# Side-chain swaps in a minibinder against an NtrC family response regulator

A binder at this site had to cover a mixed surface, where aliphatic and aromatic side chains from helices and strands lay close to acidic ones. Burying nonpolar groups is generally favorable, whereas stripping water from a charge is costly unless a partner replaces it. The target was a DNA-binding NtrC family response regulator from Acidobacteriaceae, possibly a single domain of it, and the binder had 68 residues. All structures and outcomes were model predictions, and experiments might show otherwise.

Target sequence: MPEMIKTGLLLVDDDDDLRETLRLILEHGGFEVLSAGNVNDALKLIGANIFDVLVSDLHVPNDGDGLTVVSGVRHSNPKAVTVIFSAHPEMKAAAAAILAQTDEVFVSHRPS

Starting binder sequence: PKPAITLDKEFLKRYAKKHPSLAFKVKALIFDEFLQFAKENGEEIKINKDGSITITVELDDFLKSLKQ

Structure prediction before any mutation:
């Protein structure tokens, strides 16, 4: 029997329903997903696991918390691929700084 | 709530070619699920003037469909 090795993915988003929606999508796509609703829980997961992919909001729950998560994941796995969500207009400058160290950015639109 | 994603023209060109990077595969996976749900449920799919596509879905309905 072939052995299935799933790519480890950390999903960070403070909206519980959106986070669960994305988790289901990504698990259906074959990723092994662990999720966190805030930066502290994300850092706990980073300390206990090696992740190949990070999908994170920049605001978790404070502006700039996504940068902390990106730094943590890349310290743990320098080859990790990062995908960033941003719906906050003021975060375009921060998204540009993160883009220098990230592979893809979604622009998401949510009513505040 | 009605979250929406917007996919720019450059992403869509790469998607049409099935470009294989891991980051692109993650983005494409999310796009595929939003698109499929929107098509099946008559949700809005908007083609913007700059060539980008915005897909808007009702989150509660989307989440329920994924739990099935």
């Amino acid at each position: 029997m072939p052995e299935m090795i799933k790519t480890g993915l950390l999903l960070v988003d403070d909206d519980d329903d959106l986070r669960e929606t994305l988790r289901l999508i990504l698990e259906h796509g074959g990723f092994e997903v662990l999720s966190a609703g805030n930066v502290n829980d994300a850092l706990k997961l980073i300390g206990a696991n090696i992740f190949d992919v990070l999908v994170s909001d920049l605001h978790v729950p404070n502006d700039g918390d996504g940068l902390t998560v990106v730094s943590g994941v890349r310290h743990s796995n320098p080859k990790a691929v990062t995908v960033i969500f941003s719906a906050h207009p003021e975060m375009k400058a921060a998204a540009a700084a993160i883009l220098a160290q990230t592979d893809e950015v979604f622009v998401s639109h949510r009513p505040s | 709530p009605k979250p929406a994603i917007t996919l720019d023209k450059e992403f869509l060109k790469r998607y049409a070619k099935k470009h294989p990077s891991l980051a692109f595969k993650v983005k494409a996976l999310i796009f595929d699920e939003f698109l499929q749900f929107a098509k099946e449920n008559g949700e809005e799919i908007k083609i913007n003037k700059d060539g980008s596509i915005t897909i808007t879905v009702e989150l509660d309905d989307f989440l329920k469909s994924l739990k099935q």

Each variant was built on and compared with the reference, meaning the best design up to that point. Swaps always denote binder residues.

## P3L/L7V

In the binder's first strand, Pro3 only grazed target His109 and Arg110, while Leu7 rested on target Phe106. The model suggested that P3L/L7V left affinity higher than before, and this variant became the reference.

Leu3 packed against target Leu18 and Arg110, and Val7 still reached Phe106. Binder Lys2 and Ala4 gained contact with target Pro111, as did binder Ala23 with target Val81. Leucine's longer nonpolar reach may have seated the strand better, although neither swap was tested alone.

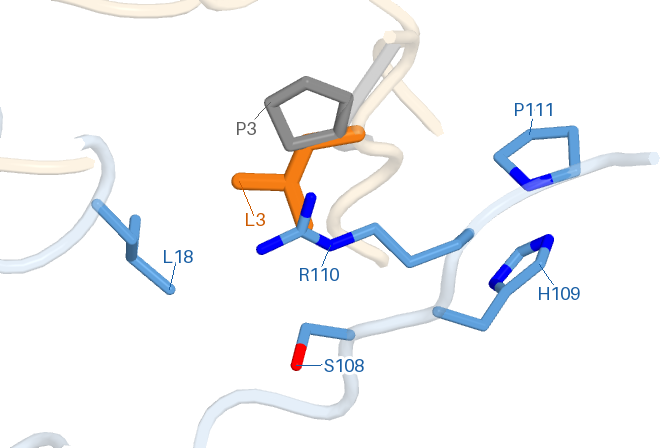
P3L near target Leu18, Arg110 and Pro111, with the old side chain in gray, the new one in orange and target residues in blue. These views use one predicted model apiece and draw its polar contacts as dashes; the text follows the consensus of the predictions, so the two can differ.

## F62N

Phe62, in the binder's third helix, lay against target Thr21 and Ile25. Benchmarked against the reference, F62N ranked lower for predicted binding and was dropped.

Asn62 made no lasting contact with the target. A short, polar amide was probably a poor cover for the nonpolar parts of this target helix.

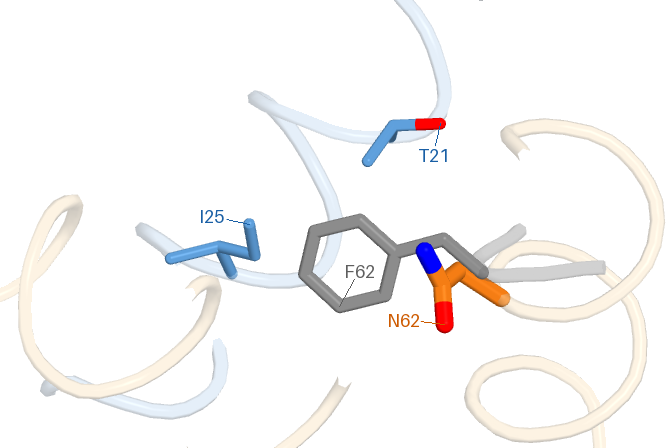
F62N beside target Thr21 and Ile25.

## E33V/F34I

Glu33 and Phe34, in the binder's second helix, both leaned on target Ile25. Predicted affinity was roughly maintained after E33V/F34I, and the reference stood.

Val33 kept the contact, whereas Ile34 hardly reached it. Apparently neither the charge nor the ring was essential, though opposing effects could have cancelled.

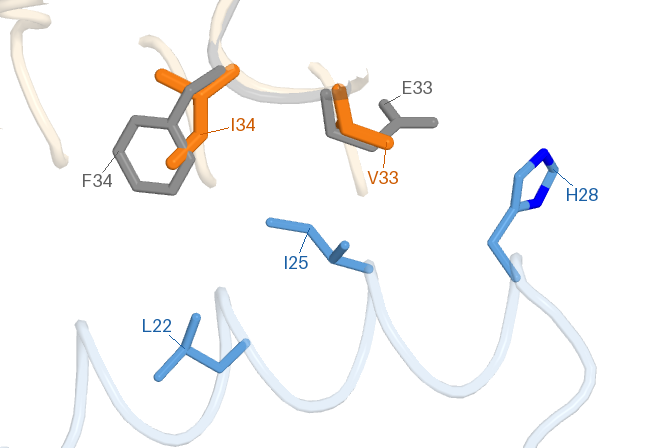
E33V/F34I near target Leu22, Ile25 and His28.

## V26I/I30L

In the second helix, binder Val26 touched target Phe31, Val53 and Val83, and binder Ile30 touched target Leu22, Leu26, Phe85 and Phe106. The modelled interaction was essentially undisturbed by V26I/I30L, which was not retained.

Ile26 kept the same partners, while Leu30 exchanged target Leu22 for Ile25. Binder Val7 lost target Phe106, and binder Ala23 shifted from target Val81 to Glu104. This hydrophobic surface seemed to accept similar aliphatic shapes interchangeably.

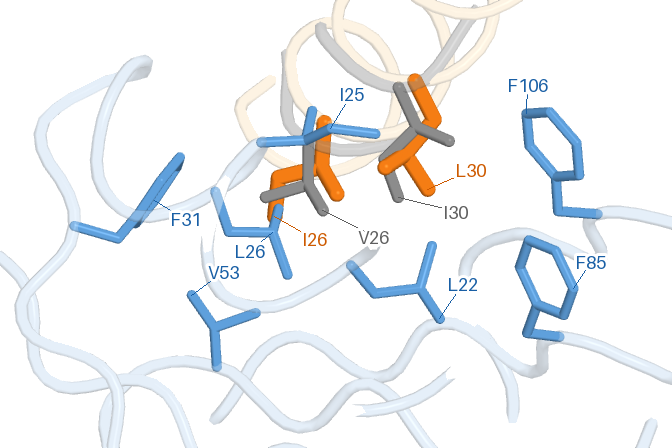
V26I/I30L among target Leu22, Ile25, Leu26, Phe31, Val53, Phe85 and Phe106.

## A4S/I5L

In the first strand, binder Ala4 formed a backbone hydrogen bond with target His109 and packed against His109 and Pro111, while binder Ile5 touched target Phe106. According to the model, A4S/I5L likely had little effect on binding, so the reference was unchanged.

Ser4 lost Pro111 but kept its interactions with His109, and Leu5 stayed on Phe106. Pairing between backbones needs no particular side chain, which may explain the tolerance.

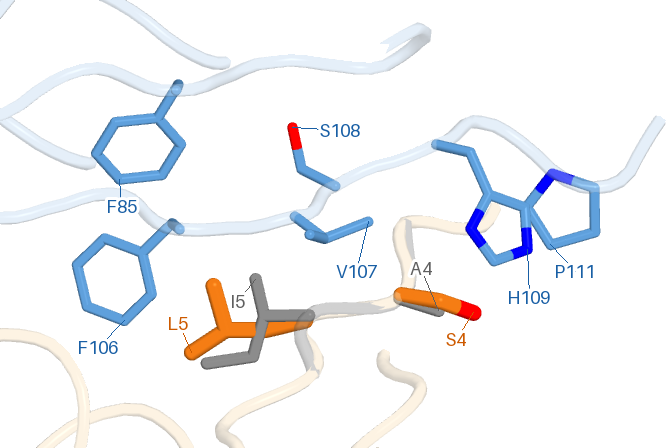
A4S/I5L alongside target Phe106, His109 and Pro111.

## L22Y

Binder Leu22, in the second helix, sat against target Phe31, Val53 and Val81. In a word, the prediction for L22Y was worse, and the swap was discarded.

Tyr22 touched the same residues, although neighboring binder Ala23 lost target Val81. The contacts alone hardly explained the result. A rigid ring bearing a hydroxyl may have fitted this nonpolar patch less well than branched leucine.

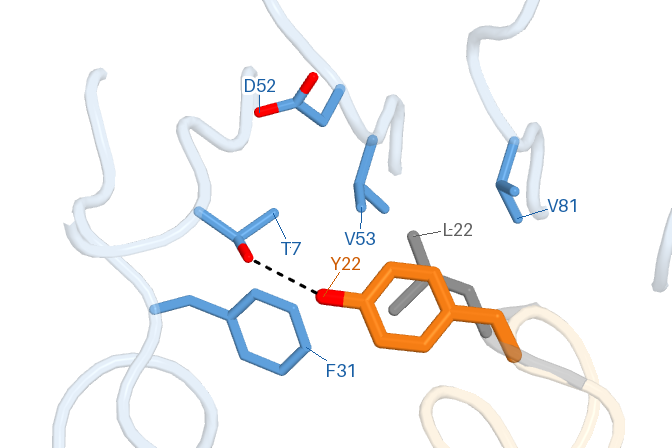
L22Y against target Phe31, Val53 and Val81.

## L22H/L29M

This variant replaced binder Leu22 together with Leu29, which lay further along the helix against target Ile25, Leu26, Gly29 and Phe31. The model indicated that L22H/L29M left affinity lower than before, and the reference was kept.

His22 retained only a faint contact with target Val81, Met29 lost target Ile25, and binder Ala23 lost Val81. A polar imidazole on the hydrophobic patch was a plausible cause, but its effect was not isolated.

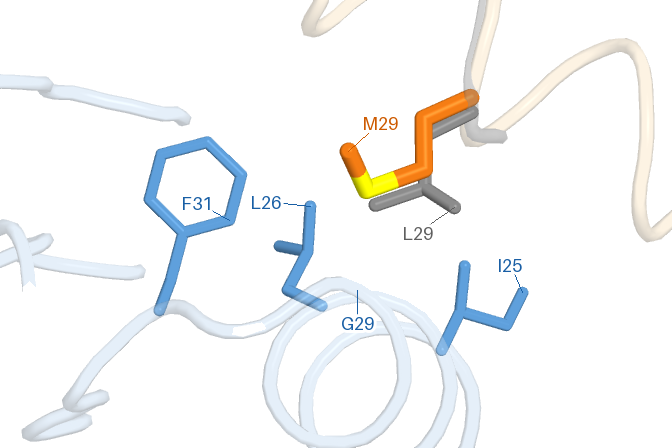
L29M near target Ile25, Leu26, Gly29 and Phe31.

## L22M/L29F

The same binder leucines, which flanked target Phe31, were next exchanged for other nonpolar residues. Against the reference, L22M/L29F ranked lower for computed binding and was set aside.

Met22 kept target Phe31 and Val81 but lost Val53. Phe29 touched target Ile25, His28 and Gly29, giving up Leu26 and Phe31. Hydrophobicity alone seemed insufficient, suggesting that shape mattered at one or both positions.

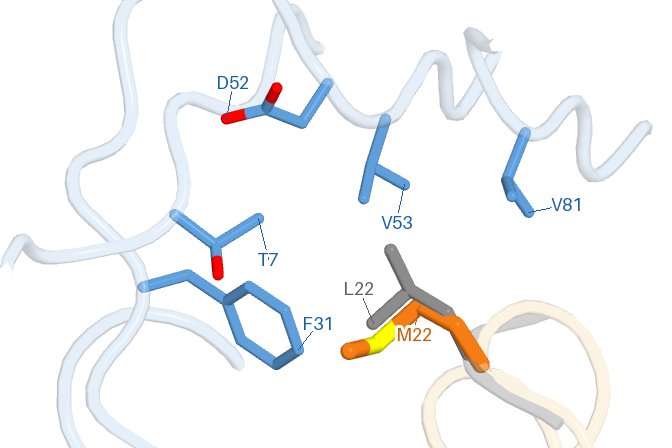
L22M near target Phe31, Val53 and Val81.

## P1S/L29Y

Pro1, at the binder's N-terminus, brushed target Arg110, and binder Leu29 covered target Ile25, Leu26, Gly29 and Phe31. Predicted affinity decreased after P1S/L29Y, so neither swap was carried forward.

Ser1 formed a hydrogen bond with Arg110, while Tyr29, like Phe29, traded Leu26 and Phe31 for target His28. An exposed hydrogen bond competes with water and may have added little. The ring may have fitted poorly, but either swap could have caused the decline.

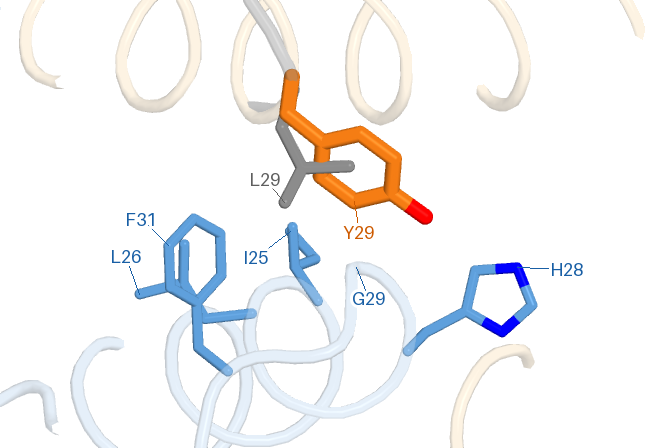
L29Y beside target Ile25, Leu26, His28, Gly29 and Phe31.

## A4G

Binder Ala4 paired with the backbone of target His109 and also packed against that residue and Pro111. The computed interaction was largely undisturbed by A4G, and alanine stayed in the reference.

Gly4 lost the packing but preserved the hydrogen bond. Together with the serine variant, this suggested that position 4 contributed mainly through its backbone.

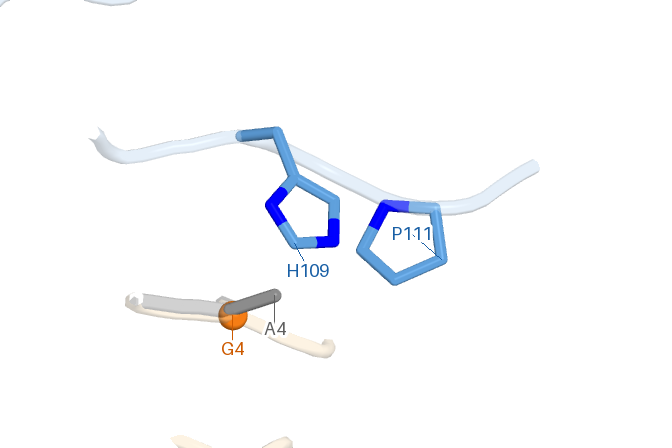
A4G next to target His109 and Pro111.

## I47K/F62L

Ile47, in the binder's second strand, had no persistent target contact, while binder Phe62 covered target Thr21 and Ile25. By the model's account, I47K/F62L likely enhanced binding, and both swaps entered the reference.

Lys47 also stayed clear of the target, and Leu62 touched only Thr21, so the contacts did not explain the gain. Unlike asparagine, leucine preserved some nonpolar cover, but credit could not be divided between the swaps.

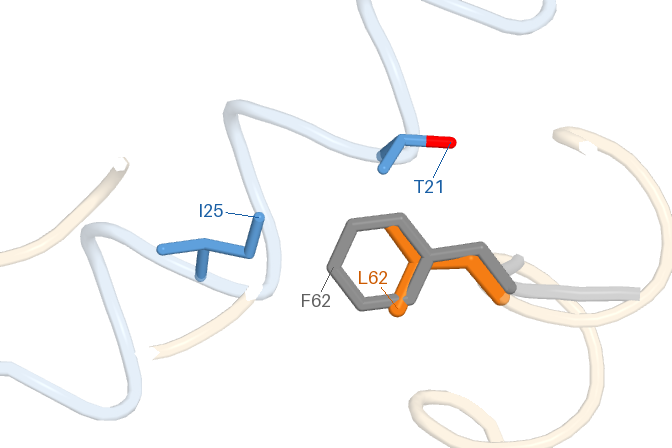
F62L near target Thr21 and Ile25.

## H19D

His19 lay in the binder loop preceding the second helix and made no regular contact with the target. The one-word prediction for H19D was better, and this variant became the reference.

Asp19 made no such contact either, and binder Val26 lost target Val53. Any benefit was presumably indirect. Aspartate can stabilize the start of a helix, but that role was not established here.

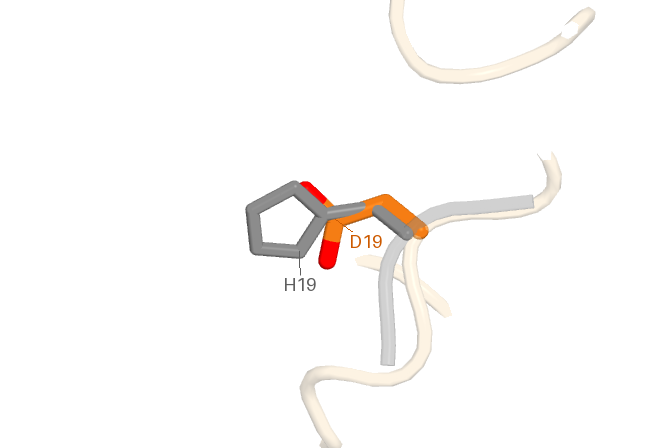
H19D, with no target residue close enough to be drawn.

## R14H/V26W

Arg14, in the binder's first helix, formed a salt bridge with target Glu104, and binder Val26 rested on target Phe31 and Val83. The model suggested that R14H/V26W left affinity about where it was, and the pair was not adopted.

His14 lost touch with the target, whereas Trp26 extended its reach to target Val55, Glu104 and Phe106. Binder Leu22 and Lys25 gained target Thr7 and Phe31, respectively, but binder Leu22 and Ala23 lost Val81, and Ala23 also lost Glu104. The indole's broader packing may have offset the missing salt bridge.

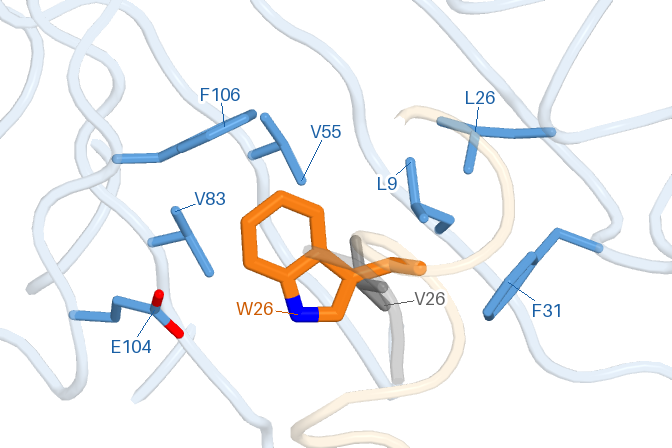
V26W among target Phe31, Val55, Val83, Glu104 and Phe106.

## I5L/L29K

Binder Ile5 contacted target Phe85 and Phe106, and binder Leu29 contacted target Ile25, Leu26, Gly29 and Phe31. I5L/L29K ranked about equally with the reference for predicted binding and did not replace it.

Leu5 kept both aromatic partners. Lys29 packed against target Ile25, His28 and Gly29 and hydrogen-bonded to His28. It lost Leu26 and Phe31 just as the aromatic replacements had, so that loss alone seemed not to be decisive. Its flexibility and new hydrogen bond may have compensated.

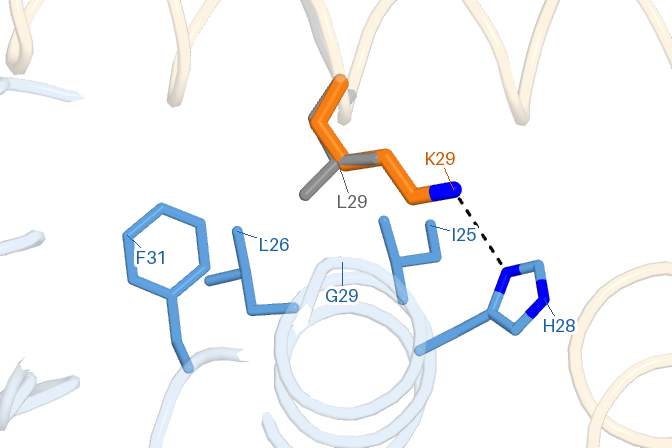
L29K near target Ile25, Leu26, His28, Gly29 and Phe31.

## A23L/F31L

In the second helix, binder Ala23 sat against target Val81 and Glu104, while binder Phe31 only skimmed target Phe106. Modelled affinity fell after A23L/F31L, and the variant was dropped.

Leu23 kept alanine's partners, and Leu31 had no stable target contact. Binder Leu22 gained target Thr7, but the salt bridge from binder Arg14 disappeared, as did binder Val26's contact with target Val83 and binder Lys27's hydrogen bond to the target Val105 backbone. Extra bulk at position 23 may have displaced the helix, although F31L could also have contributed.

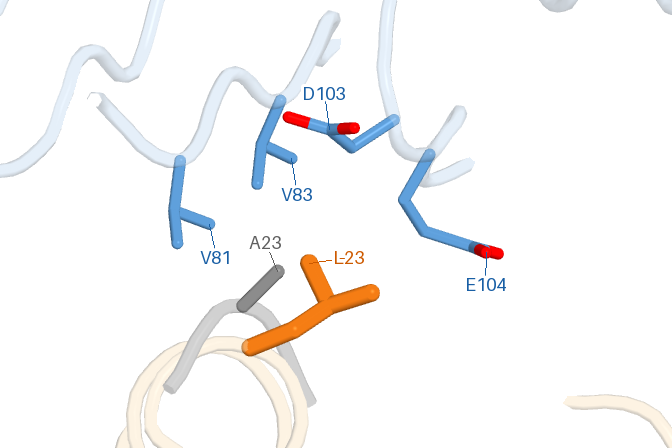
A23L near target Val81, Val83 and Glu104.

## R14T

This swap altered only binder Arg14, the salt-bridge partner of target Glu104. R14T undermined the predicted interaction, so arginine was retained.

Thr14 made no steady target contact. Binder Ala23 lost Glu104 and binder Leu29 lost target Ile25, though binder Val26 regained target Val53. Short, neutral threonine probably could not replace the charge pairing, consistent with the idea that Trp26 had compensated in the His14 variant.

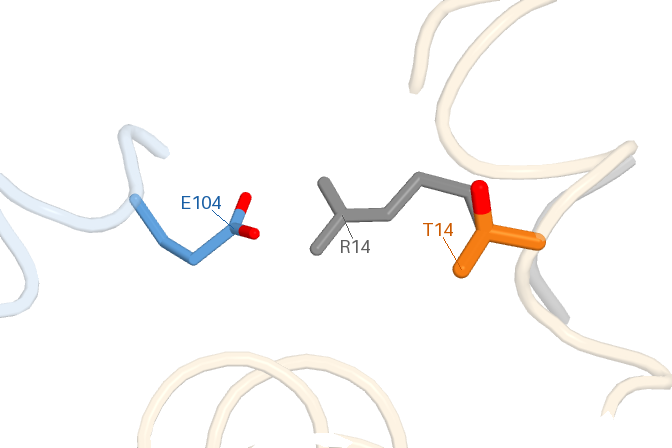
R14T opposite target Glu104.

## K27A

Lys27, in the binder's second helix, packed against target Glu104 and Phe106, formed a salt bridge with Glu104 and hydrogen-bonded to the target Val105 backbone. The model indicated that K27A likely had little effect on binding, and the reference stood.

Ala27 kept only a marginal contact with Phe106, while binder Ile5 gained target Ser108 and binder Phe11 gained Phe106. Lysine's polar interactions may have only just repaid the cost of shedding water, or the new packing may have replaced them.

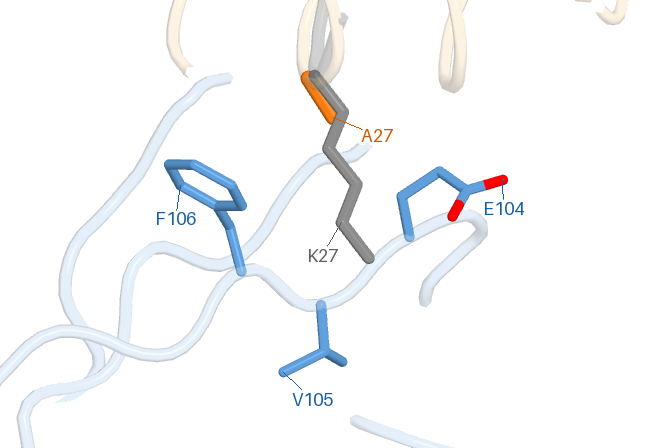
K27A near target Glu104, Val105 and Phe106.

## L59I/K67E

In the third helix, binder Leu59 lay on target Asp17, Leu18 and Thr21, and binder Lys67 barely reached target Leu24. Put in a word, the prediction for L59I/K67E was neutral, and neither swap was kept.

Ile59 lost Thr21, as did binder Leu63, and Glu67 placed a like charge near target Glu20. These changes had little apparent cost, perhaps because water screened the charges at the interface edge.

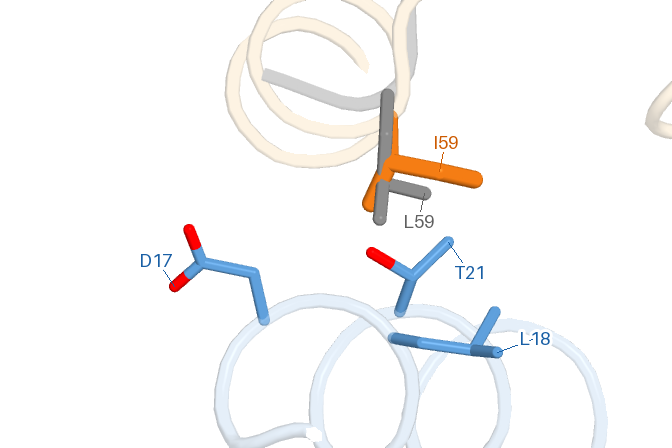
L59I against target Asp17, Leu18 and Thr21.

## The final design

The best design carried P3L/L7V/H19D/I47K/F62L. It ranked far above the starting binder for predicted binding, and its interface was modelled with confidence.

Final binder sequence: PKLAITVDKEFLKRYAKKDPSLAFKVKALIFDEFLQFAKENGEEIKKNKDGSITITVELDDLLKSLKQ

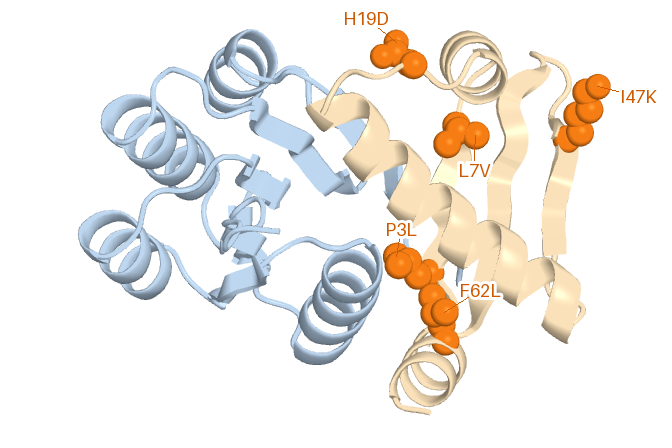
The final complex, with the target in pale blue, the binder in pale orange and side chains that differ from the start as orange spheres.

## What this target wants from a binder

The predictions favored a strand paired with the target backbone, through binder positions 4 and 6 to target His109 and Val107. Small residues sufficed at position 4. Binder Leu3, introduced with Val7, reached target Leu18, while aliphatic residues at 5 and 7 met target Phe106.

In the second helix, the predictions favored leucine at 22 against target Phe31, Val53 and Val81, and alanine at 23. Nonpolar residues at 26 and 30 covered target Val83, Phe85 and Phe106 with some latitude in shape, and position 29 accepted leucine or lysine. In the third helix, leucines at 59, 62, 63 and 66 lined the target helix around Thr21.

Among charged residues, the model favored Arg14 opposite target Glu104, whereas binder Lys27 appeared dispensable. It also favored Asp19 and, jointly with Leu62, Lys47, though neither charged residue steadily touched the target.

The clearest swaps to avoid were L22Y, F62N and R14T, each predicted to weaken binding alone. Histidine or methionine at 22, methionine or an aromatic ring at 29, and leucine at 23 were also suspect, but appeared only alongside other swaps.